Redesigning a nanobody against Cas2, one candidate at a time

Our target is the CRISPR-associated protein Cas2 from Clostridium, and the sequence shown may be one domain of it.

Target, numbered sequentially: MNVYLITYHLDHHQHDENDNLSRKIKSLGSWGHVMPSAWIVTTSMTSEEIKSSIETVIEANTLFFISKITPDHAGFLHKGALPWISECVNKDSESSDS

Starting nanobody, also numbered sequentially: EVQLAESGGGLVEPGGSLRLSCAASGRIFSIPDLGWGRQAPGKQRELVATIDDDGIIYYVDSVKGRFTISRDNAKNTVYLQMNSLKPEDTAVYYCNAFLWIGGHASINSWGQGTQVTVSS

Modelled complex:
């Protein structure tokens, strides 16, 4: 399992795209919706596979970015979010037998 | 954060019963909404039953009257009693924990899953 940040930009008028994108992101695995346009997800998919999946539900010009989360991360989020992210990254580490 | 460990899956005949358990551990800042989802081969994971922090329960229509969700807050454990099992209930069953963490922010965690197989 890998841990990813997914972030994007949608205008207020794009309610259907936002709903479709949120449903797609939620289908990937465990998730944290940590800021309005930022999600943390756990998945066995690669970033390229996530990109391909997201592209099925967004318009061609929609900006988005996907990056793997490592133990070296920091931020200021609502309470509970950073501990949860750390546990996800630890669980990914512990699940790896390589 | 909540770590989730499922147990109680297995092979059962149609009409049989199983009881799933999910122990929640780790740092718990507030009482989460707990639940169960399932994923059959070749299908998307679907939410099956939830029990929120106030004890309000939801079931998907296909399991109403057959499945019962409950929680034991002293043990941080959620249960799914599955009665009158049908072959279409065959799936990997996943424990779920959901937390609001402020504003519009939320967390949803899934366990590793336990296999339930209903066949003659």
């Amino acid at each position: 399992m890998n841990v990813y940040l997914i972030t994007y930009h949608l205008d207020h008028h794009q309610h259907d795209e936002n709903d479709n994108l949120s449903r797609k992101i939620k289908s990937l695995g465990s998730w944290g919706h940590v800021m309005p346009s930022a999600w943390i997800v756990t998945t066995s998919m690669t970033s390229e596979e996530i990109k391909s999946s997201i592209e099925t539900v967004i318009e061609a010009n929609t900006l988005f970015f996907i990056s793997k989360i490592t133990p070296d991360h920091a931020g200021f989020l609502h309470k509970g979010a950073l501990p949860w992210i750390s546990e996800c990254v630890n669980k990914d580490s512990e699940s790896s037998d390589s | 954060e909540v770590q989730l460990a499922e147990s109680g899956g297995g092979l059962v005949e149609p009409g049989g019963s199983l009881r799933l358990s999910c122990a929640a551990s780790g740092r718990i800042f507030s009482i989460p909404d707990l639940g169960w989802g399932r994923q059959a081969p070749g299908k998307q994971r679907e939410l099956v039953a939830t029990i929120d922090d106030d004890g309000i329960i939801y079931y998907v229509d296909s399991v109403k009257g057959r499945f019962t969700i409950s929680r034991d807050n002293a043990k941080n454990t959620v249960y799914l009693q599955m009665n009158s099992l049908k072959p279409e209930d065959t799936a990997v069953y996943y424990c779920n924990a959901f937390l609001w963490i402020g504003g519009h922010a939320s967390i949803n965690s899934w366990g590793q899953g336990t296999q339930v197989t209903v066949s003659s």

Nothing here has been tested at the bench: the structures are computed, and so is every judgement about binding.

The first candidate carries I31L + A105F. In the starting design, I31 sits in CDR1 and has no steady contact with the target. A105 sits in CDR3, the long third loop, and packs against the target's V34 and H78. By the score, this candidate is superior to the start, so it becomes the running best. F105 now reaches H33, V34, M35, P36 and H78, while L31 still touches nothing steadily. Nearby, the binder's I101 loses its contact with A81. The larger nonpolar side chain probably covers more of this patch, though the two substitutions are not separated.

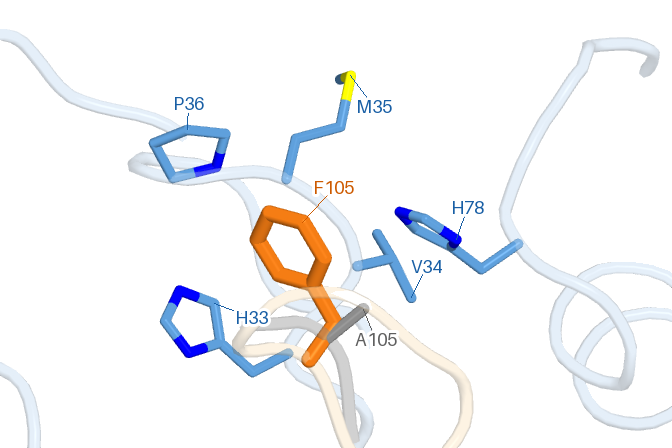
Close-up of A105F, with the old side chain in gray, the new one in orange, and target residues H33, V34, M35, P36 and H78 in blue. These views use one predicted model apiece and draw its polar contacts as dashes; the description keeps to bonds found in a majority of the models.

The next candidate puts R27L + F105L on the running best. R27, in CDR1, has no steady target contact; F105 has the five we just met. The result is far inferior by the score, and the running best stays. The model offers no trustworthy placement for either new leucine, so there are no contacts to explain the drop, and we can't say which substitution matters more.

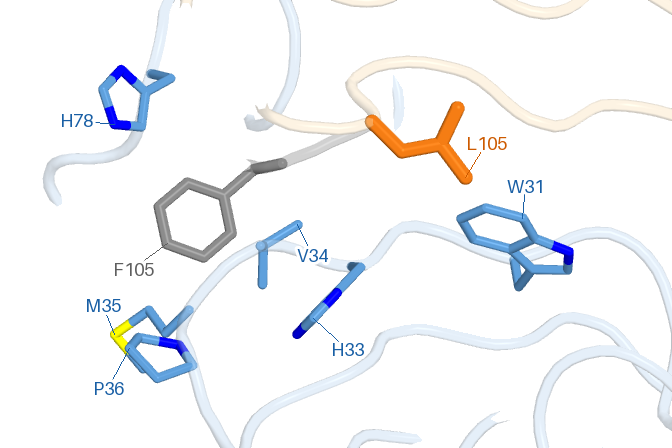
Close-up of F105L, laid onto the earlier design's pose, with target residues W31, H33, V34, M35, P36 and H78.

Now I107L + N108D, side by side in CDR3. I107 packs against the target's W84. N108 packs against W31 and also pairs with it, backbone to backbone, through a hydrogen bond. This candidate is far inferior by the score and is set aside. Again the predicted pose is unreliable. Leucine is as nonpolar as isoleucine, so polarity at 107 can't be the cause; beyond that, the contacts leave us without an explanation.

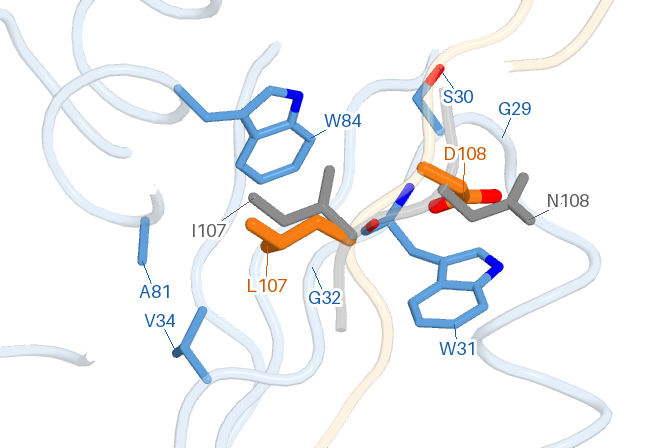
Close-up of I107L + N108D, laid onto the earlier design's pose, with target residues G29, S30, W31, G32, V34, A81 and W84.

Four substitutions arrive together next, all in CDR3: G102N + G103D + F105M + I107L. The two glycines only graze H78, F105 covers its five-residue patch, and I107 rests on W84. By the score the candidate falls far below the running best, which we keep. No dependable pose comes out. New side chains where glycine had none may crowd the loop, but with four changes at once that is only a guess.

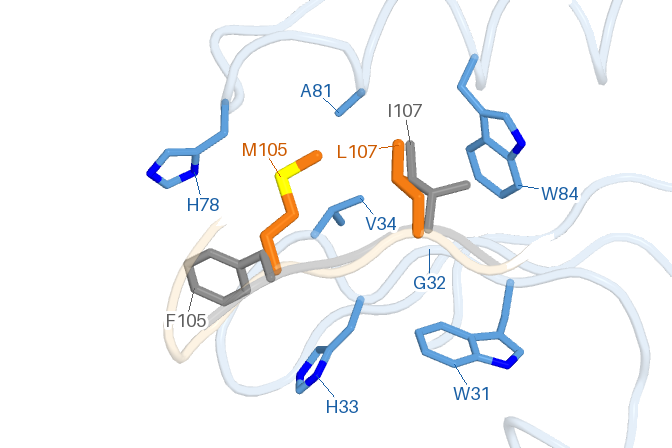
Close-up of F105M + I107L, with target residues W31, G32, H33, V34, H78, A81 and W84.

Back to the neighbours, this time as I107V + N108Q. The old contacts are the same: I107 on W84, and N108 on W31 by packing and by its backbone hydrogen bond. The candidate is far inferior by the score, so nothing is carried forward. The model can't place the new residues with confidence. Valine is smaller than isoleucine and may cover W84 less well, but N108Q came with it and could be just as responsible.

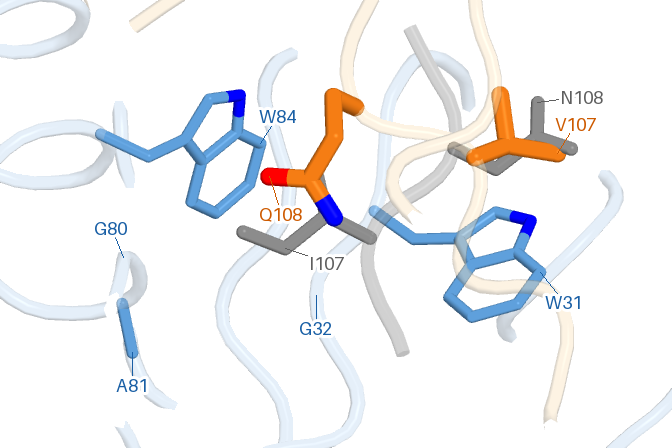
Close-up of I107V, from the candidate with I107V + N108Q, laid onto the earlier design's pose, with target residues W31, G32, G80, A81 and W84.

We move to the other loops with F29S + I57T. F29, in CDR1, packs against the target's K79 and G80. I57, in CDR2, makes no steady contact. By the score, this one is far inferior, and the running best is unchanged. The predicted pose is too uncertain to read. Serine is small and polar, so it probably can't replace the aromatic ring's packing, though I57T is not ruled out as a contributor.

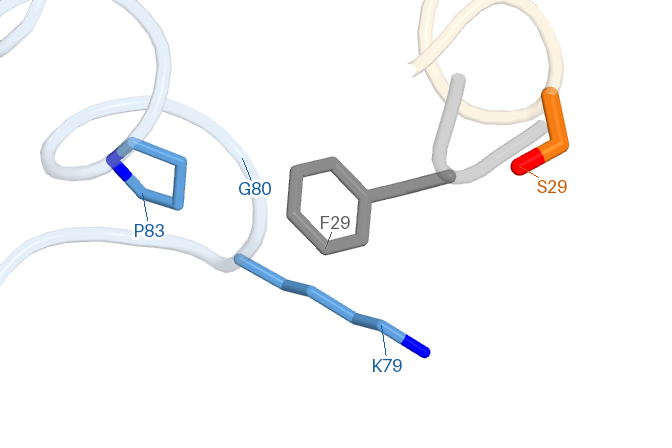
Close-up of F29S, laid onto the earlier design's pose, with target residues K79, G80 and P83.

Here is a single substitution, N108G. It removes the side chain that packs against W31, at a position whose backbone also hydrogen-bonds to W31. The candidate is far inferior by the score and is not kept. This time the loss belongs to one change. The model gives no firm pose, but in this particular background the missing side-chain packing is a reasonable suspect.

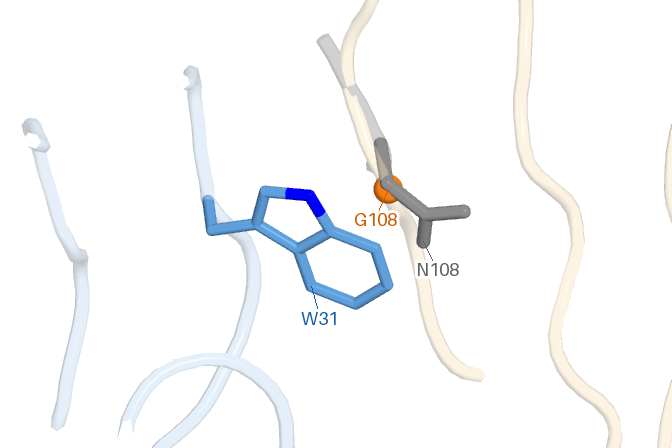
Close-up of N108G, with target residue W31.

The next candidate has F29L + I101V + G102A + I107V. F29 touches K79 and G80, I101 packs against H78, G102 grazes H78, and I107 covers W84. The outcome is far inferior by the score, so we stay where we are. No reliable contacts emerge. Every new residue is still nonpolar, so polarity isn't the problem. Three of the side chains are swapped for smaller ones, which may fill the interface less well, but the four effects can't be untangled.

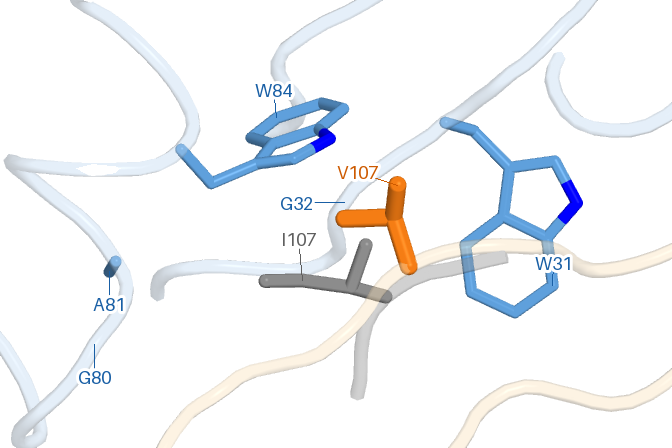
Close-up of I107V, with target residues W31, G32, G80, A81 and W84.

Another foursome in CDR3: F98E + G103P + N108G + S109Y. F98 only grazes W31, G103 only grazes H78, N108 has its two kinds of contact with W31, and S109 hydrogen-bonds to W84. This candidate is superior by the score and becomes the running best. E98 forms a salt bridge with the target's K26 and packs against W31. P103 packs against H78. G108 keeps the backbone hydrogen bond, while Y109 has no steady contact. The whole pose shifts, bringing the framework residues Q44, R45 and L47 to S53, S27 and R23, while E1 and F29 give up contacts. The pairing of opposite charges at E98 and K26 is a likely help. Notice that N108G, so costly alone, is tolerated in this company; which partner makes the difference is unknown.

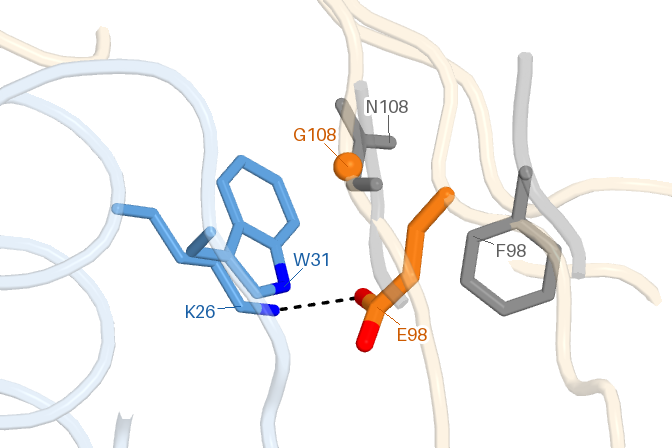
Close-up of N108G + F98E, with target residues K26 and W31.

On that new background comes S106G + I107R. S106 pairs backbone to backbone with the target's H33, and I107 still packs against W84. The candidate is far inferior by the score, and the running best holds. The model finds no settled pose. Arginine puts a charge where a nonpolar side chain met W84, which may be unfavorable, but S106G shares the blame until someone separates them.

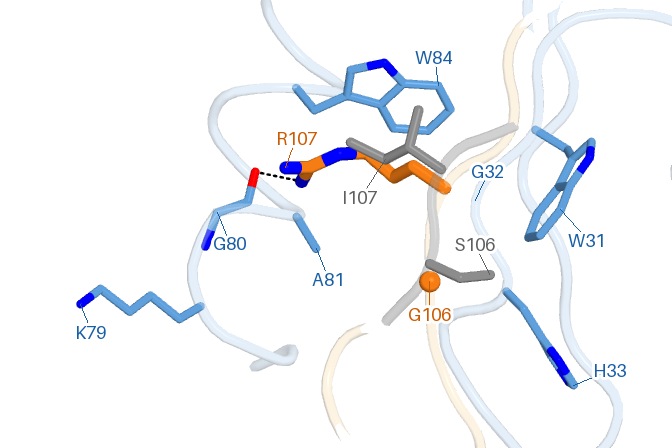
Close-up of I107R + S106G, with target residues W31, G32, H33, K79, G80, A81 and W84.

Next is Y58D + H104G. Y58, in CDR2, packs against R23. H104, in CDR3, brushes H33, V34, M35 and H78. By the score the candidate is superior, and it is carried forward. Oddly, the altered residues themselves touch less: D58 has no steady contact and G104 only grazes H33. Around them, I101 now packs against H78 and F105 against H33, while F105 leaves G80 and A81, and L47 leaves R23. Perhaps the smaller residue at 104 gives its neighbours room, but the contacts don't settle it.

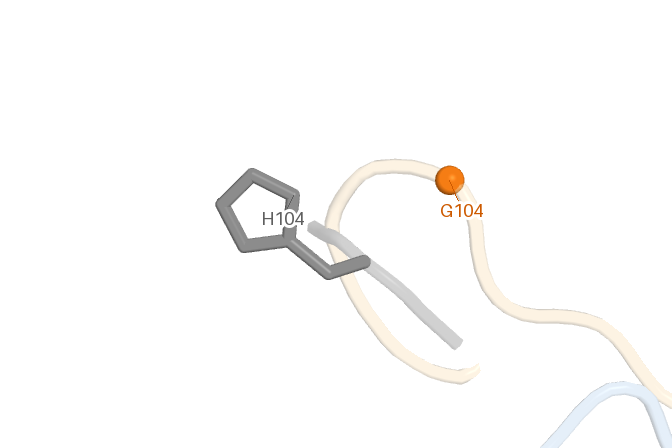
Close-up of H104G, with the old binder laid onto the new pose; no target residue is close enough to be drawn.

Four CDR3 substitutions follow: I101F + F105T + S106D + I107Y. I101 packs against H78, F105 against H33 through P36 and H78, and I107 against W84. S106 now hydrogen-bonds to W31 as well as pairing with H33 through the backbone. The candidate is far inferior by the score and goes no further. Its pose can't be trusted. Threonine is smaller and more polar than phenylalanine, so it may serve the patch at 105 poorly, but the other three changes cloud the picture.

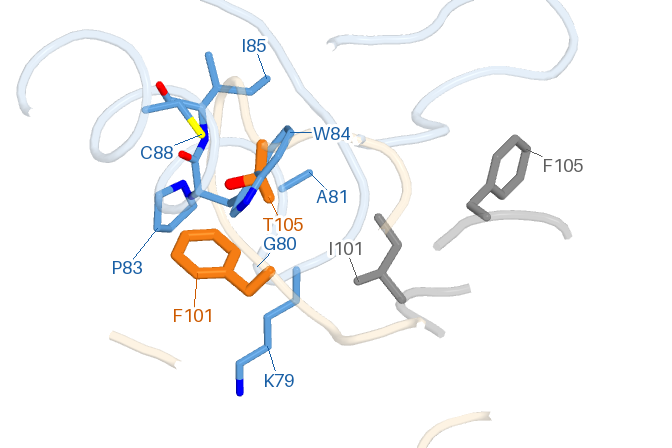
Close-up of I101F + F105T, laid onto the earlier design's pose, with target residues K79, G80, A81, P83, W84, I85 and C88.

Now N96R + S106G. N96, at the start of CDR3, grazes W31, and S106 has its hydrogen bonds to W31 and H33. This candidate is far inferior by the score; we return to the running best. Here the contacts can be read. R96 sits near the target's K26, positive beside positive, which is probably unfavorable. G106 keeps the backbone pairing with H33 but loses the bond to W31, and W110 no longer packs against W31. E1 gains a backbone hydrogen bond to E87, evidently not enough to compensate.

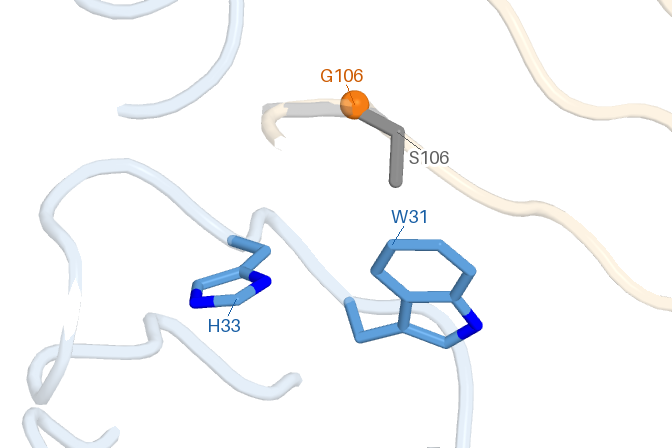
Close-up of S106G, with target residues W31 and H33.

The following candidate has F105T + Y109S. F105 covers H33, V34, M35, P36 and H78, and Y109 now packs against W84. By the score it is inferior, though not drastically, and it is not adopted. T105 keeps only V34 and H78, and S109 merely brushes S30 and W31. I101 picks up A81, while W110 loses a hydrogen bond to the backbone of G29. Two smaller, more polar side chains probably bury less nonpolar surface.

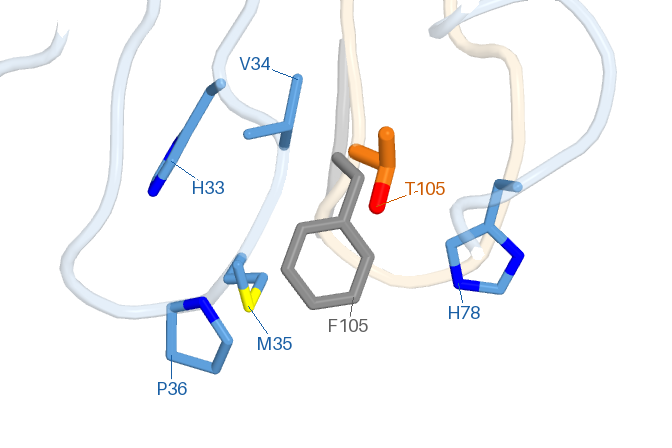
Close-up of F105T, with target residues H33, V34, M35, P36 and H78.

Position 105 returns on its own, as F105L. The old phenylalanine still packs against H33, V34, M35, P36 and H78. The candidate is superior by the score and takes over as the running best. L105 holds H33, V34 and M35 but lets go of P36 and H78. Leucine keeps the site nonpolar, yet why fewer contacts should score better isn't clear from the contacts. The same substitution appeared earlier beside R27L, on an older background, and that pair did badly.

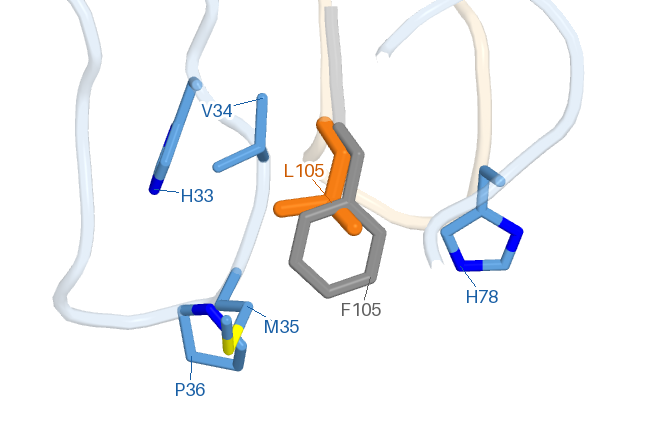
Close-up of F105L, with target residues H33, V34, M35, P36 and H78.

Then G102Q + I107E. G102 grazes H78, and I107 packs against W84. The score puts this candidate far below the running best, which remains. Q102 finds no steady contact. E107 gains a hydrogen bond to H78 but gives up W84, and the framework's Q44 trades its packing on K24 and S27 for a hydrogen bond to S53. A charged side chain is probably a poor substitute for a nonpolar one against W84, with G102Q as a possible accomplice.

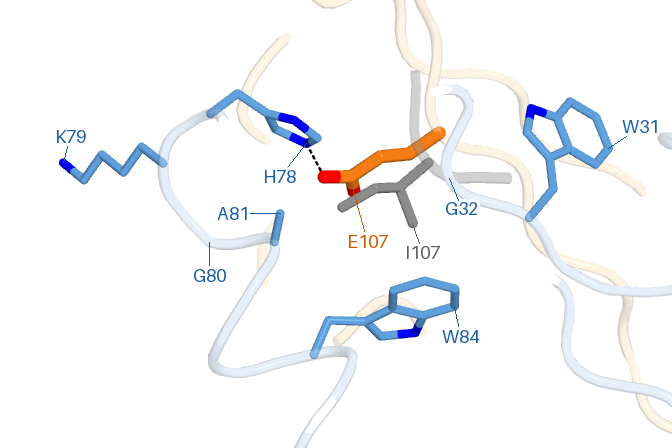
Close-up of I107E, with target residues W31, G32, H78, K79, G80, A81 and W84.

We continue with I101V + G102Q + G104D + G108I. I101 packs against H78 and G102 grazes it. G104 hydrogen-bonds to H33 through its backbone, and G108 pairs with W31 the same way. The candidate is far inferior by the score and is dropped. The model can't place the altered loop reliably. Three glycines gain bulky side chains, which may disturb the loop, but no single change can be singled out.

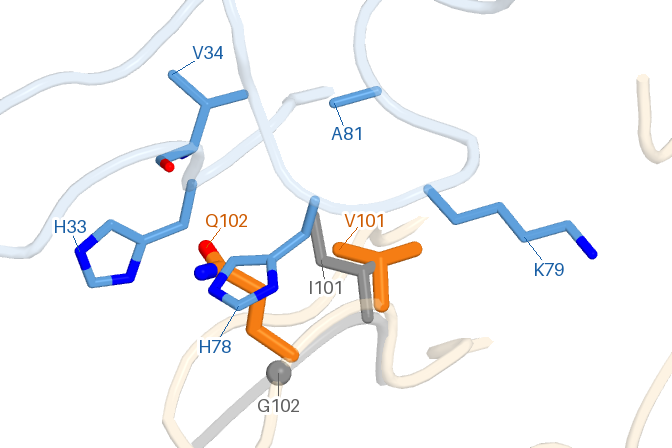
Close-up of I101V + G102Q, laid onto the earlier design's pose, with target residues H33, V34, H78, K79 and A81.

Next, N96V + G104A. N96 grazes W31, and G104 has its backbone hydrogen bond to H33. By the score the candidate is inferior, and the running best stands. V96 actually packs against W31, and A104 keeps the bond to H33, so the altered positions look no worse. The visible loss is elsewhere, where Q44 stops packing against K24 and S27. Whether that accounts for the result, the contacts can't say.

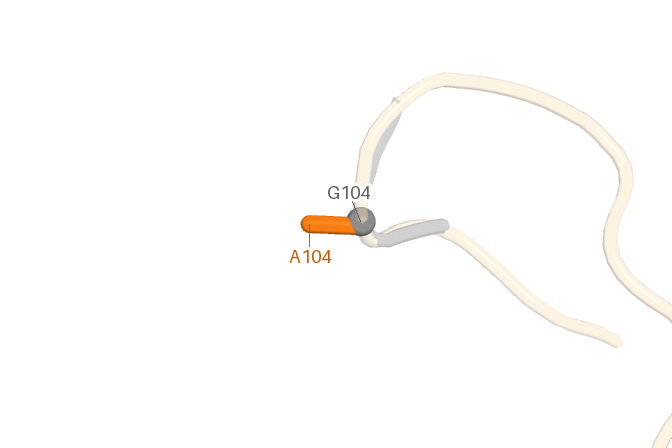
Close-up of G104A; no target residue is close enough to be drawn.

That was the last candidate, so the overall best is the design that gained F105L. It is far superior to the starting design by the score, and its predicted interface is confident. Relative to the start, it carries I31L + Y58D + F98E + G103P + H104G + A105L + N108G + S109Y.

Final nanobody: EVQLAESGGGLVEPGGSLRLSCAASGRIFSLPDLGWGRQAPGKQRELVATIDDDGIIDYVDSVKGRFTISRDNAKNTVYLQMNSLKPEDTAVYYCNAELWIGPGLSIGYWGQGTQVTVSS

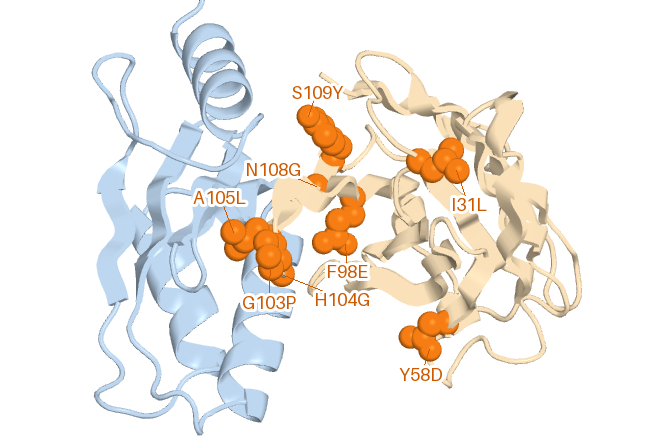
The whole final complex, with the target in pale blue, the binder in pale orange, and the side chains that differ from the start as orange spheres.

So what does this target want, as far as the predictions go? They favor a CDR3 that lies along the strand from W31 to M35 and reaches H78 and W84. Position 107 wants isoleucine against W84: leucine, valine, tyrosine, arginine and glutamate all appear only in far inferior candidates, though always with other changes. Position 105 wants a nonpolar side chain for H33, V34 and M35, with leucine the best supported because it was tried alone; threonine appears only in losing combinations. I101, against H78, is also best left alone on present evidence.

At 98, glutamate suits K26, while arginine at nearby 96 meets the same lysine with the wrong charge. Tyrosine at 109 can pack against W84. Serine at 106 bonds to W31 and H33, and no replacement tried there has scored well. Glycine is favored at 102 and 104, and at 108 in the final background, where the backbone holds W31; the failure of N108G alone warns that context matters. In the framework, Q44, R45 and W110 add polar contacts worth preserving, and E1 bridges to K91 despite sitting near E87.

What the predictions advise against is charge facing W84, extra positive charge beside K26, and bulk on the loop's glycines. Most of these lessons come from substitutions made together, so treat them as leads to test one at a time.